# Designing a minibinder for a Streptomyces HEPN domain protein

The target is a SAV-6107-like HEPN domain-containing protein from Streptomyces, possibly a single domain of it: MQRQEAVWQARRDAYASFLGQIEVMKRAIAHMQATAGMYEEGLGRSGADLTAAKEAMARTFEVLWFRESALRLSVDTDEADRAEALMVLARRAMEHAEDFADAAWSAQRGPYEPGRRLDAAMRELHGGVLEWTRTARRNLEGGAQATD

The starting binder has 64 residues: GLKELLEAFKQLAREEPPLVPFIINEPYRILKAAETEEDKQMLRSAMLEIHNNHEYMVRKYGIQ

Predicted structure:
Amino acid sequence: MQRQEAVWQARRDAYASFLGQIEVMKRAIAHMQATAGMYEEGLGRSGADLTAAKEAMARTFEVLWFRESALRLSVDTDEADRAEALMVLARRAMEHAEDFADAAWSAQRGPYEPGRRLDAAMRELHGGVLEWTRTARRNLEGGAQATD
Amino acid sequence: GLKELLEAFKQLAREEPPLVPFIINEPYRILKAAETEEDKQMLRSAMLEIHNNHEYMVRKYGIQ
Repeated sequence: MQRQEAVWQARRDAYASFLGQIEVMKRAIAHMQATAGMYEEGLGRSGADLTAAKEAMARTFEVLWFRESALRLSVDTDEADRAEALMVLARRAMEHAEDFADAAWSAQRGPYEPGRRLDAAMRELHGGVLEWTRTARRNLEGGAQATD
Repeated sequence: GLKELLEAFKQLAREEPPLVPFIINEPYRILKAAETEEDKQMLRSAMLEIHNNHEYMVRKYGIQ
């Protein structure tokens, strides 16, 4: 009982940590997109603001990657694969945010098409998080059943 | 109307931080389809206000 409870608690903590960092990542991506849109419209944002937002987003992704790595040590192969799928969606959204910012900065093409791709990637990430959360809750409830 | 919609976005941004990713960029999207300068200026003003609030939230809570 005490050993099974400790394993279940560690698993719950890893799930919560990863989910929380996904939300931080979503905020960093949205901020990057908004900064680039503000820059394009001449609304008080500079190239330095874009660079700072890109760097913050990249650092946030690095933390997310470490949290996913820790989760993978606490869960089975199926759960690890689902977390990896979320990481793919987060990375794609980050890459599209960089493309959007590059389009706004270069002024060679409008950022409309990169913006559409970013919006779609963020919708996919959101949907993935909802599905992952449902699965994570089921797995944690299954683990709780293993105790008296 | 547009004015009421933008006030609703501003209110959501202040009151529901987890929803910010879904609404912070909406005025920009509408701006790209806007036909009058009056509407565009209203949308730019909303972009500025919502973005400044989001930037405050990012700085306050950091990249965690």

The site is a mostly helical face of the target. At the start, the binder's second helix lies along target K26, Q33, A34, G37, E40 and E41 and reaches F100, D119 and H126. Its third helix meets a patch that includes target R27, H31, M38, L43 and R45.

All structures here are computed, and each effect on binding is a prediction drawn from the modelled interface, not a measurement. Every step makes a substitution in the running best, initially the starting binder, and is judged against it.

## Step 1: E55P

Binder E55, in the third helix, rests against target H31 and forms a salt bridge with target R45. Is binding predicted to get worse or better with E55P?

Result: Much worse, most likely. The model can no longer place the binder reliably. Proline has no charge to offer R45 and no backbone NH for helical hydrogen bonding, so it may both remove a contact and distort the helix. The starting binder remains the running best.

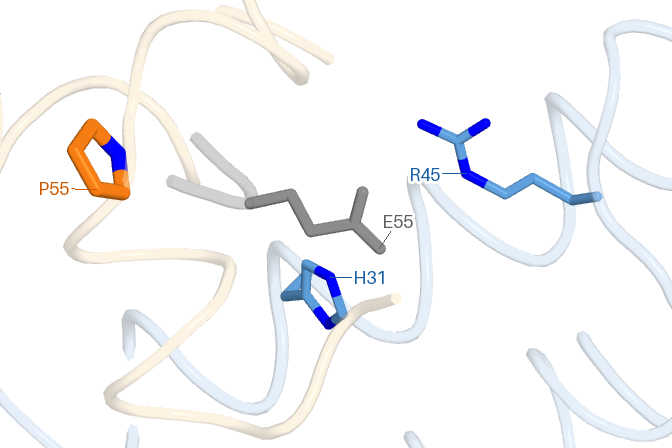
E55P near target H31 and R45, with the variant laid onto the earlier pose; in the close-ups the old side chain is gray, the new one orange and target residues blue. Only one of the repeated predictions is pictured each time, with dashes for its possible hydrogen bonds; the discussion ignores those that don't recur across predictions.

## Step 2: E16Q

Binder E16 sits in a loop and has no lasting contact with the target. Does E16Q make this a weaker binder in the model?

Result: No, a far stronger one is predicted. Q16 makes no lasting contact either, but the pose shifts. Binder P21 now meets target A30 and H31, and binder F22 leaves target H126 for K26. Binder Y28 stops pressing against target E40, and binder L48 draws away from target M38.

Removing a negative charge may alter the loop or the binder's overall electrostatics, letting the second helix settle differently, though no direct contact explains it. E16Q is carried forward.

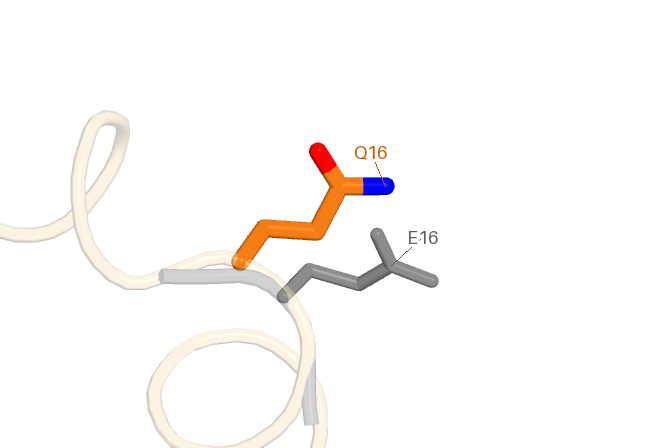
E16Q, with the old binder laid onto the new pose and no target residue close enough to draw.

## Step 3: F22Y

Binder F22, in the second helix, lies against target K26, R27 and A30. Is F22Y expected to compromise recognition of the target?

Result: Yes, predicted recognition is severely compromised. Y22 hydrogen-bonds to target E23 but gives up the phenylalanine's packing, and the pose moves. Binder P21, I24 and H51 lose their respective contacts with target H31, M38 and R45. In exchange, binder H51 meets target A34, and binder N52 and E55 make polar contacts with target R45.

Phenylalanine suits a surface formed by alanine and the hydrocarbon stems of lysine and arginine. The added hydroxyl probably draws the ring off that surface toward a polar partner. F22 stays.

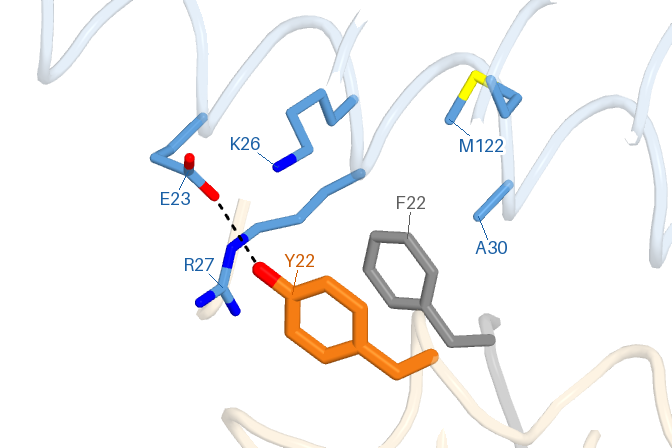
F22Y with target E23, K26, R27, A30 and M122.

## Step 4: N25D

Binder N25, in the second helix, hydrogen-bonds to target Q33 and to the backbone of target A30 and A34, while nestling against Q33 and A34. In the model, does N25D help or hurt?

Result: It hurts badly, and no trustworthy pose emerges. Aspartate is nearly the same shape as asparagine, but its side chain cannot donate hydrogen bonds, and it brings a charge close to the target's backbone. That mismatch is the likely cause. N25 is retained.

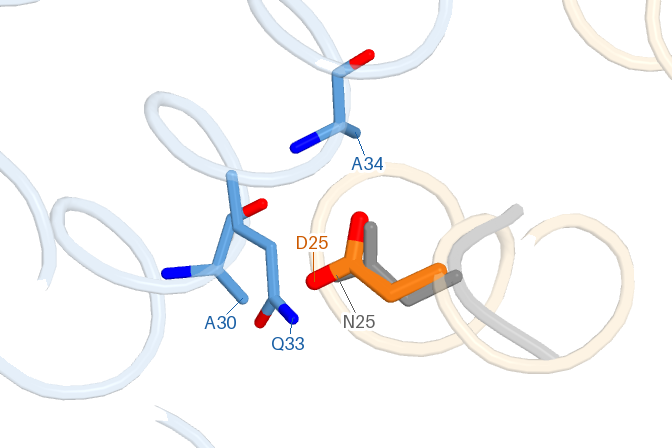
N25D near target A30, Q33 and A34, with the variant laid onto the earlier pose.

## Step 5: P27I

Binder P27 lies within the second helix and makes no persistent target contact. Is P27I a predicted gain, a loss, or neutral for binding?

Result: A gain. I27 also stays clear of the target, so contacts do not account for it. Replacing proline restores a backbone NH and may steady the helix that presents binder N25 and Y28. The running best now carries E16Q and P27I.

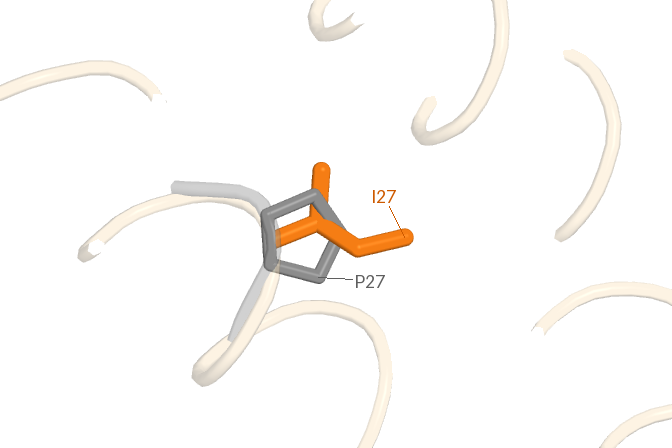
P27I, with no target residue close enough to draw.

## Step 6: L48Y

Binder L48, in the third helix, only grazes target M38 and L43. Should we expect binding to get worse or better with L48Y?

Result: Most likely neither. Y48 leans on target L43, but predicted binding hardly changes. This position seems peripheral enough to accommodate a ring without profiting from it. The substitution is not kept.

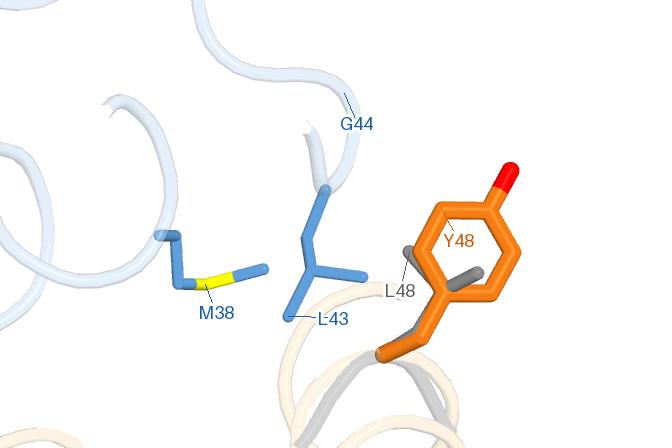
L48Y with target M38, L43 and G44.

## Step 7: Y28I

Binder Y28, in the second helix, covers target G37, touches target E41 and F100, and hydrogen-bonds to target E40. Is Y28I predicted to weaken the binder?

Result: Yes, it is modelled as weaker. I28 keeps only the contact with G37. Glycine's lack of a side chain leaves room for a flat ring on the target helix. The shorter, branched isoleucine apparently cannot reach across to F100, and it has no hydroxyl for E40. Y28 stays.

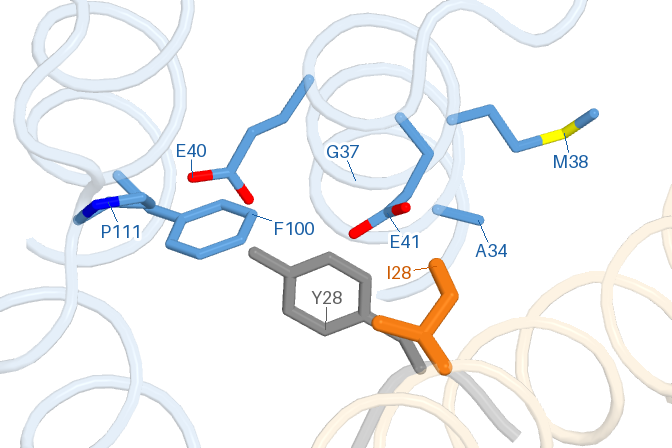
Y28I with target G37, E40, E41, F100 and their neighbors.

## Step 8: N25D

The binder now includes P27I, and its N25 still contacts target Q33 and A34 and hydrogen-bonds to Q33 and the backbone of A30 and A34. In this background, does N25D compromise modelled recognition?

Result: Yes, predicted recognition is badly compromised. A pose is obtained this time, but D25 merely rests against target A34, with all its hydrogen bonds gone. This supports the inference that the site needs the amide's chemistry as well as its shape. The running best is unchanged.

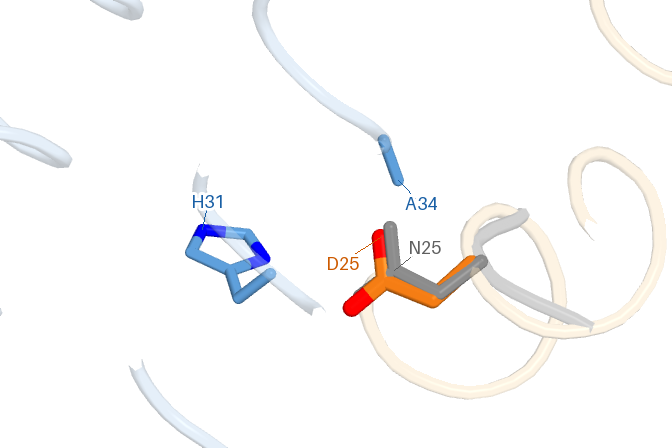
N25D near target H31 and A34, with the old binder laid onto the new pose.

## Step 9: H51G

Binder H51, in the third helix, sits against target M38 and R45. Is H51G expected to help or hurt?

Result: Neither, to any clear degree. The side-chain packing disappears, but the G51 backbone hydrogen-bonds to target R45. Binder E55 also forms a salt bridge with R45, and binder L48 settles against target L43. These new contacts may offset the missing ring. The running best keeps H51.

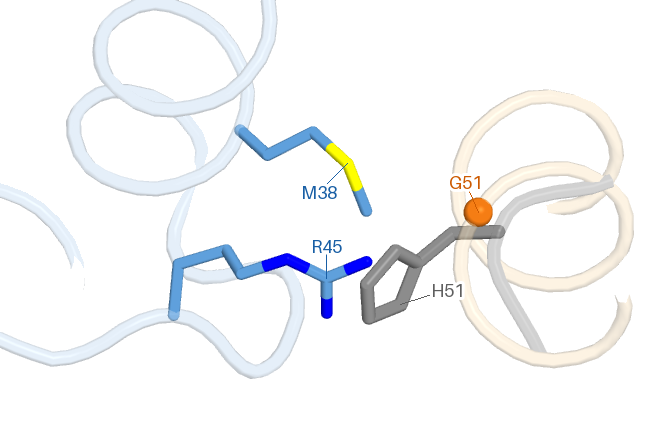
H51G with target M38 and R45.

## Step 10: P21A

Binder P21, early in the second helix, touches target A30 and H31. Would you label P21A a predicted gain, a loss, or neutral?

Result: Roughly neutral. A21 touches the same residues, which suggests that a small nonpolar side chain is enough and the proline ring is not essential. P21 remains.

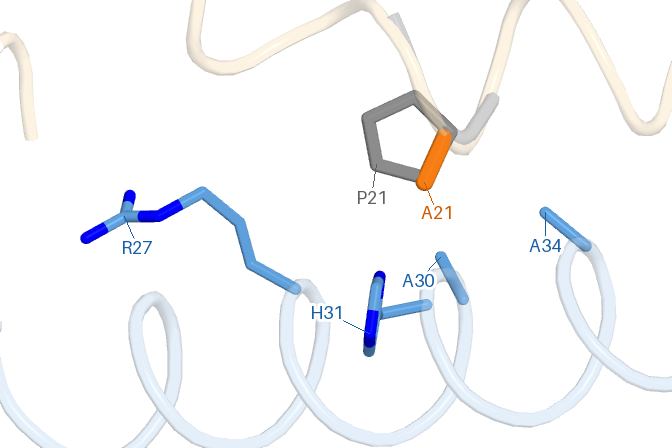
P21A with target R27, A30, H31 and A34.

## Step 11: P18E

Binder P18, at the start of the second helix, makes only glancing contact with target R27. Does predicted binding get worse or better with P18E?

Result: Most likely neither. Glutamate could in principle pair with arginine, but E18 just brushes R27 and forms no salt bridge. Opposite charges probably gain little when so loosely placed. The substitution is set aside.

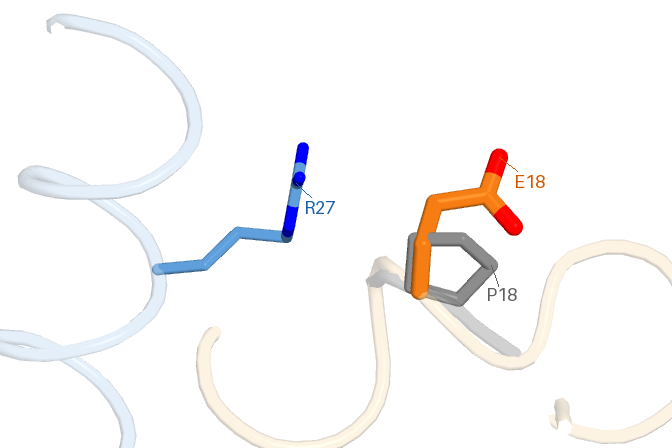
P18E with target R27.

## Step 12: M47I

Binder M47, in the third helix, rests against target L43. Does M47I make the modelled binder weaker?

Result: No, predicted binding is essentially unchanged. I47 contacts target M38 as well as L43. Either hydrophobic side chain seems to serve this nonpolar patch, and the extra contact brings no clear benefit. M47 stays.

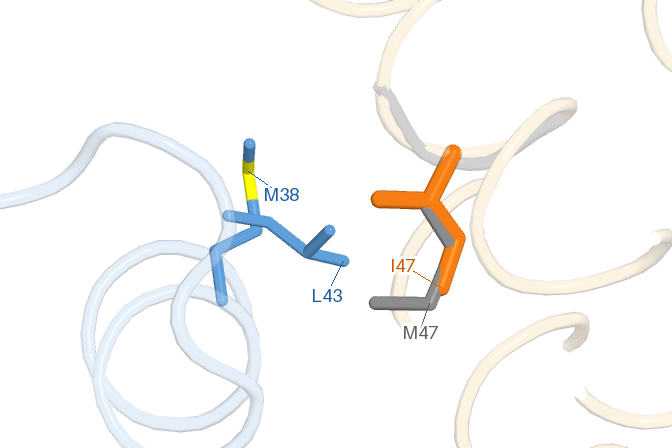
M47I with target M38 and L43.

## Step 13: P21Y

Binder P21 still lies against target A30 and H31. Is P21Y predicted to compromise recognition?

Result: No, modelled recognition is about the same. Y21 keeps those contacts and extends to target A34, while binder H51 gains a hydrogen bond to target R45. With proline, alanine and tyrosine faring alike, position 21 appears to have room to spare and little preference for size. The running best does not change.

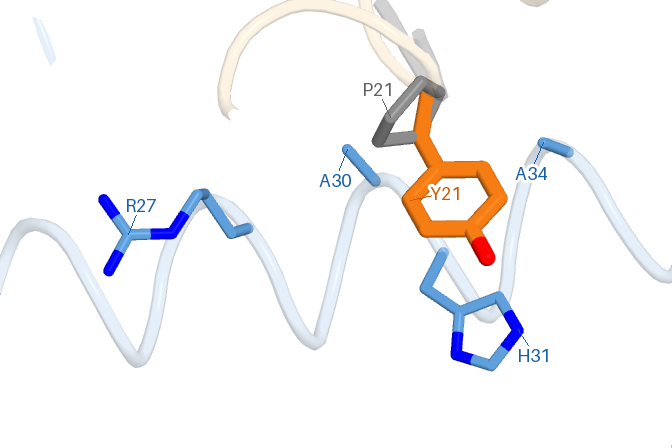
P21Y with target R27, A30, H31 and A34.

## Step 14: N25R

Binder N25 sits against target Q33 and A34, hydrogen-bonded to Q33 and to the backbone of A30 and A34. According to the model, does N25R help or hurt?

Result: It hurts greatly. R25 touches Q33 but makes none of those hydrogen bonds, and binder R29 loses its packing against target D119. Arginine can donate hydrogen bonds, yet it is probably too long to place them here. Taken with aspartate, this points to a need for a short, neutral amide. N25 is kept.

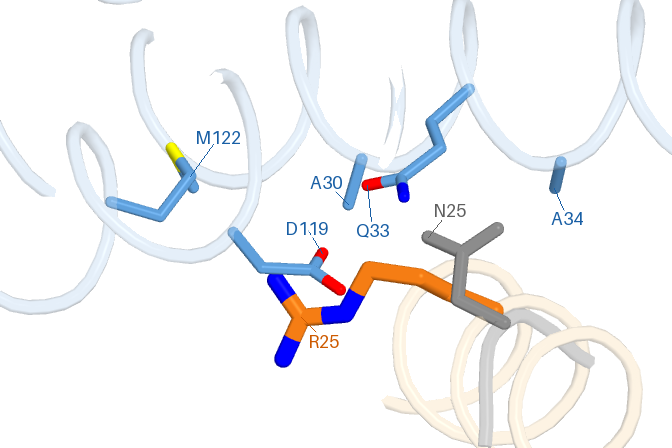
N25R with target A30, Q33, A34, D119 and M122.

## Step 15: Y28K

Binder Y28 spans target G37, E41 and F100, with a hydrogen bond to target E40. Is Y28K a gain, a loss, or neutral for predicted binding?

Result: A large loss. The model finds no dependable placement for the binder. Lysine might seem suited to the nearby glutamates, but like isoleucine it lacks a broad, flat ring, and it may also put a charge over the nonpolar surface of G37 and F100. Y28 remains.

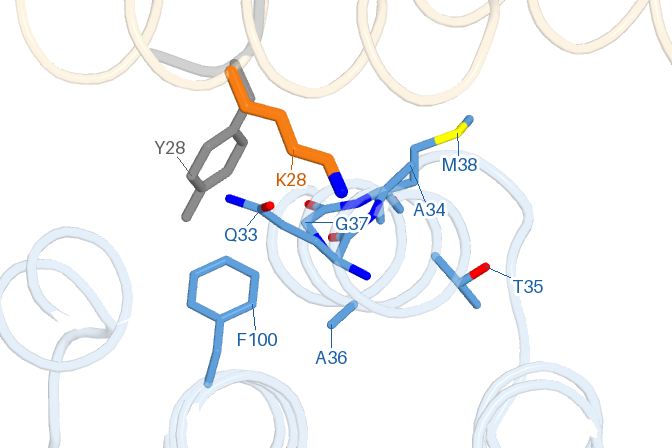
Y28K near target A34, G37, M38 and F100, with the variant laid onto the earlier pose.

## Step 16: L48I

Binder L48 lightly brushes target M38 and L43. Is binding expected to get worse or better with L48I?

Result: Most likely neither. I48 sits against target L43, as tyrosine does, and again the prediction hardly moves. Side-chain shape seems to matter little at this edge of the interface. L48 stays.

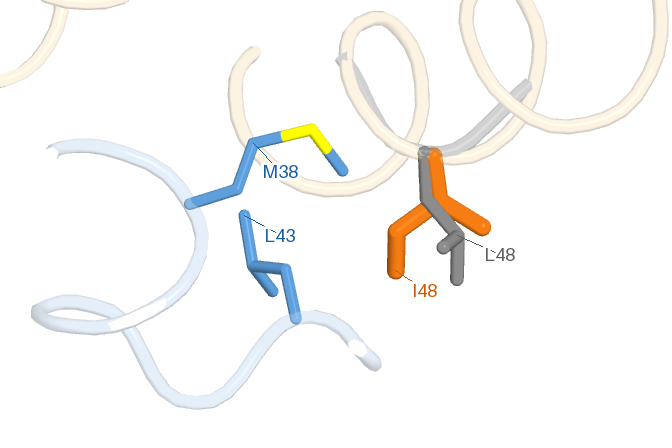
L48I with target M38 and L43.

## Step 17: L43A

The binder's own L43, in the third helix, has no sustained contact with the target. Does L43A make this a weaker binder in the prediction?

Result: No, modelled binding is much the same. A43 also stays off the target, although binder L48 now rests against target L43. Alanine favors helices and probably preserves the local structure. The substitution is not carried forward.

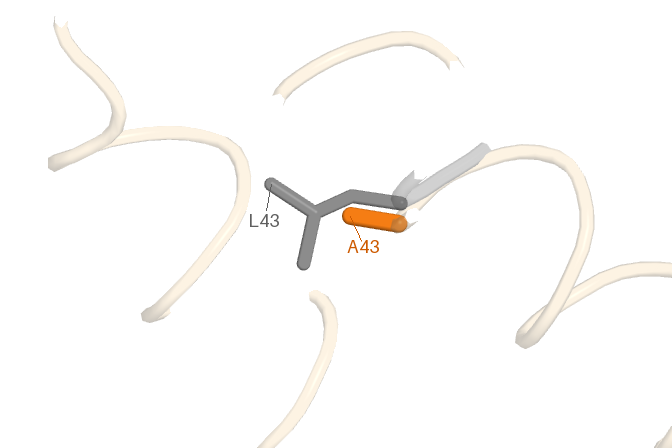
Binder L43A, with no target residue close enough to draw.

## The overall best design

The best design combines E16Q and P27I. It has a confidently modelled interface and is predicted to bind far better than the starting binder.

Its sequence is: GLKELLEAFKQLAREQPPLVPFIINEIYRILKAAETEEDKQMLRSAMLEIHNNHEYMVRKYGIQ

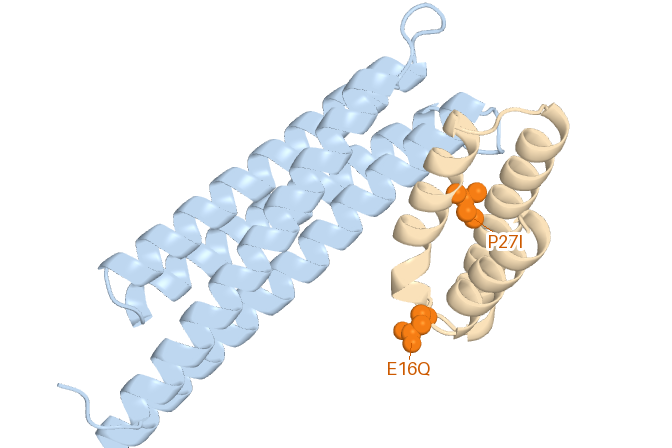
The final complex, with the target pale blue, the binder pale orange and the side chains that differ from the start shown as orange spheres.

## What this target wants from a binder

The predictions favor an interface carried by the binder's second helix, especially positions 22, 25 and 28. Position 22 does best with phenylalanine against target K26, R27 and A30, where even an added hydroxyl is costly. Position 25 calls for asparagine, bonded to target Q33 and the backbone of A30 and A34; avoid aspartate and arginine. Position 28 favors tyrosine, lying over target G37 and reaching F100 and E40; avoid isoleucine and especially lysine.

Around these, binder I24 meets target A34 and M38, and binder L31 touches target E41. Positive side chains answer the target's acids: binder R29 pairs with D119, K32 with E40 and E41, and R44 with E41. These binder positions are never varied, so their importance is inferred from structure alone.

Binder positions 18, 21, 43, 47, 48 and 51 tolerate the substitutions tried, and added contacts there bring no clear predicted gain. The improvements come from residues with no lasting target contact: the predictions favor neutral glutamine over glutamate at loop position 16, and isoleucine over proline at helical position 27. They also warn against proline at position 55 in the third helix.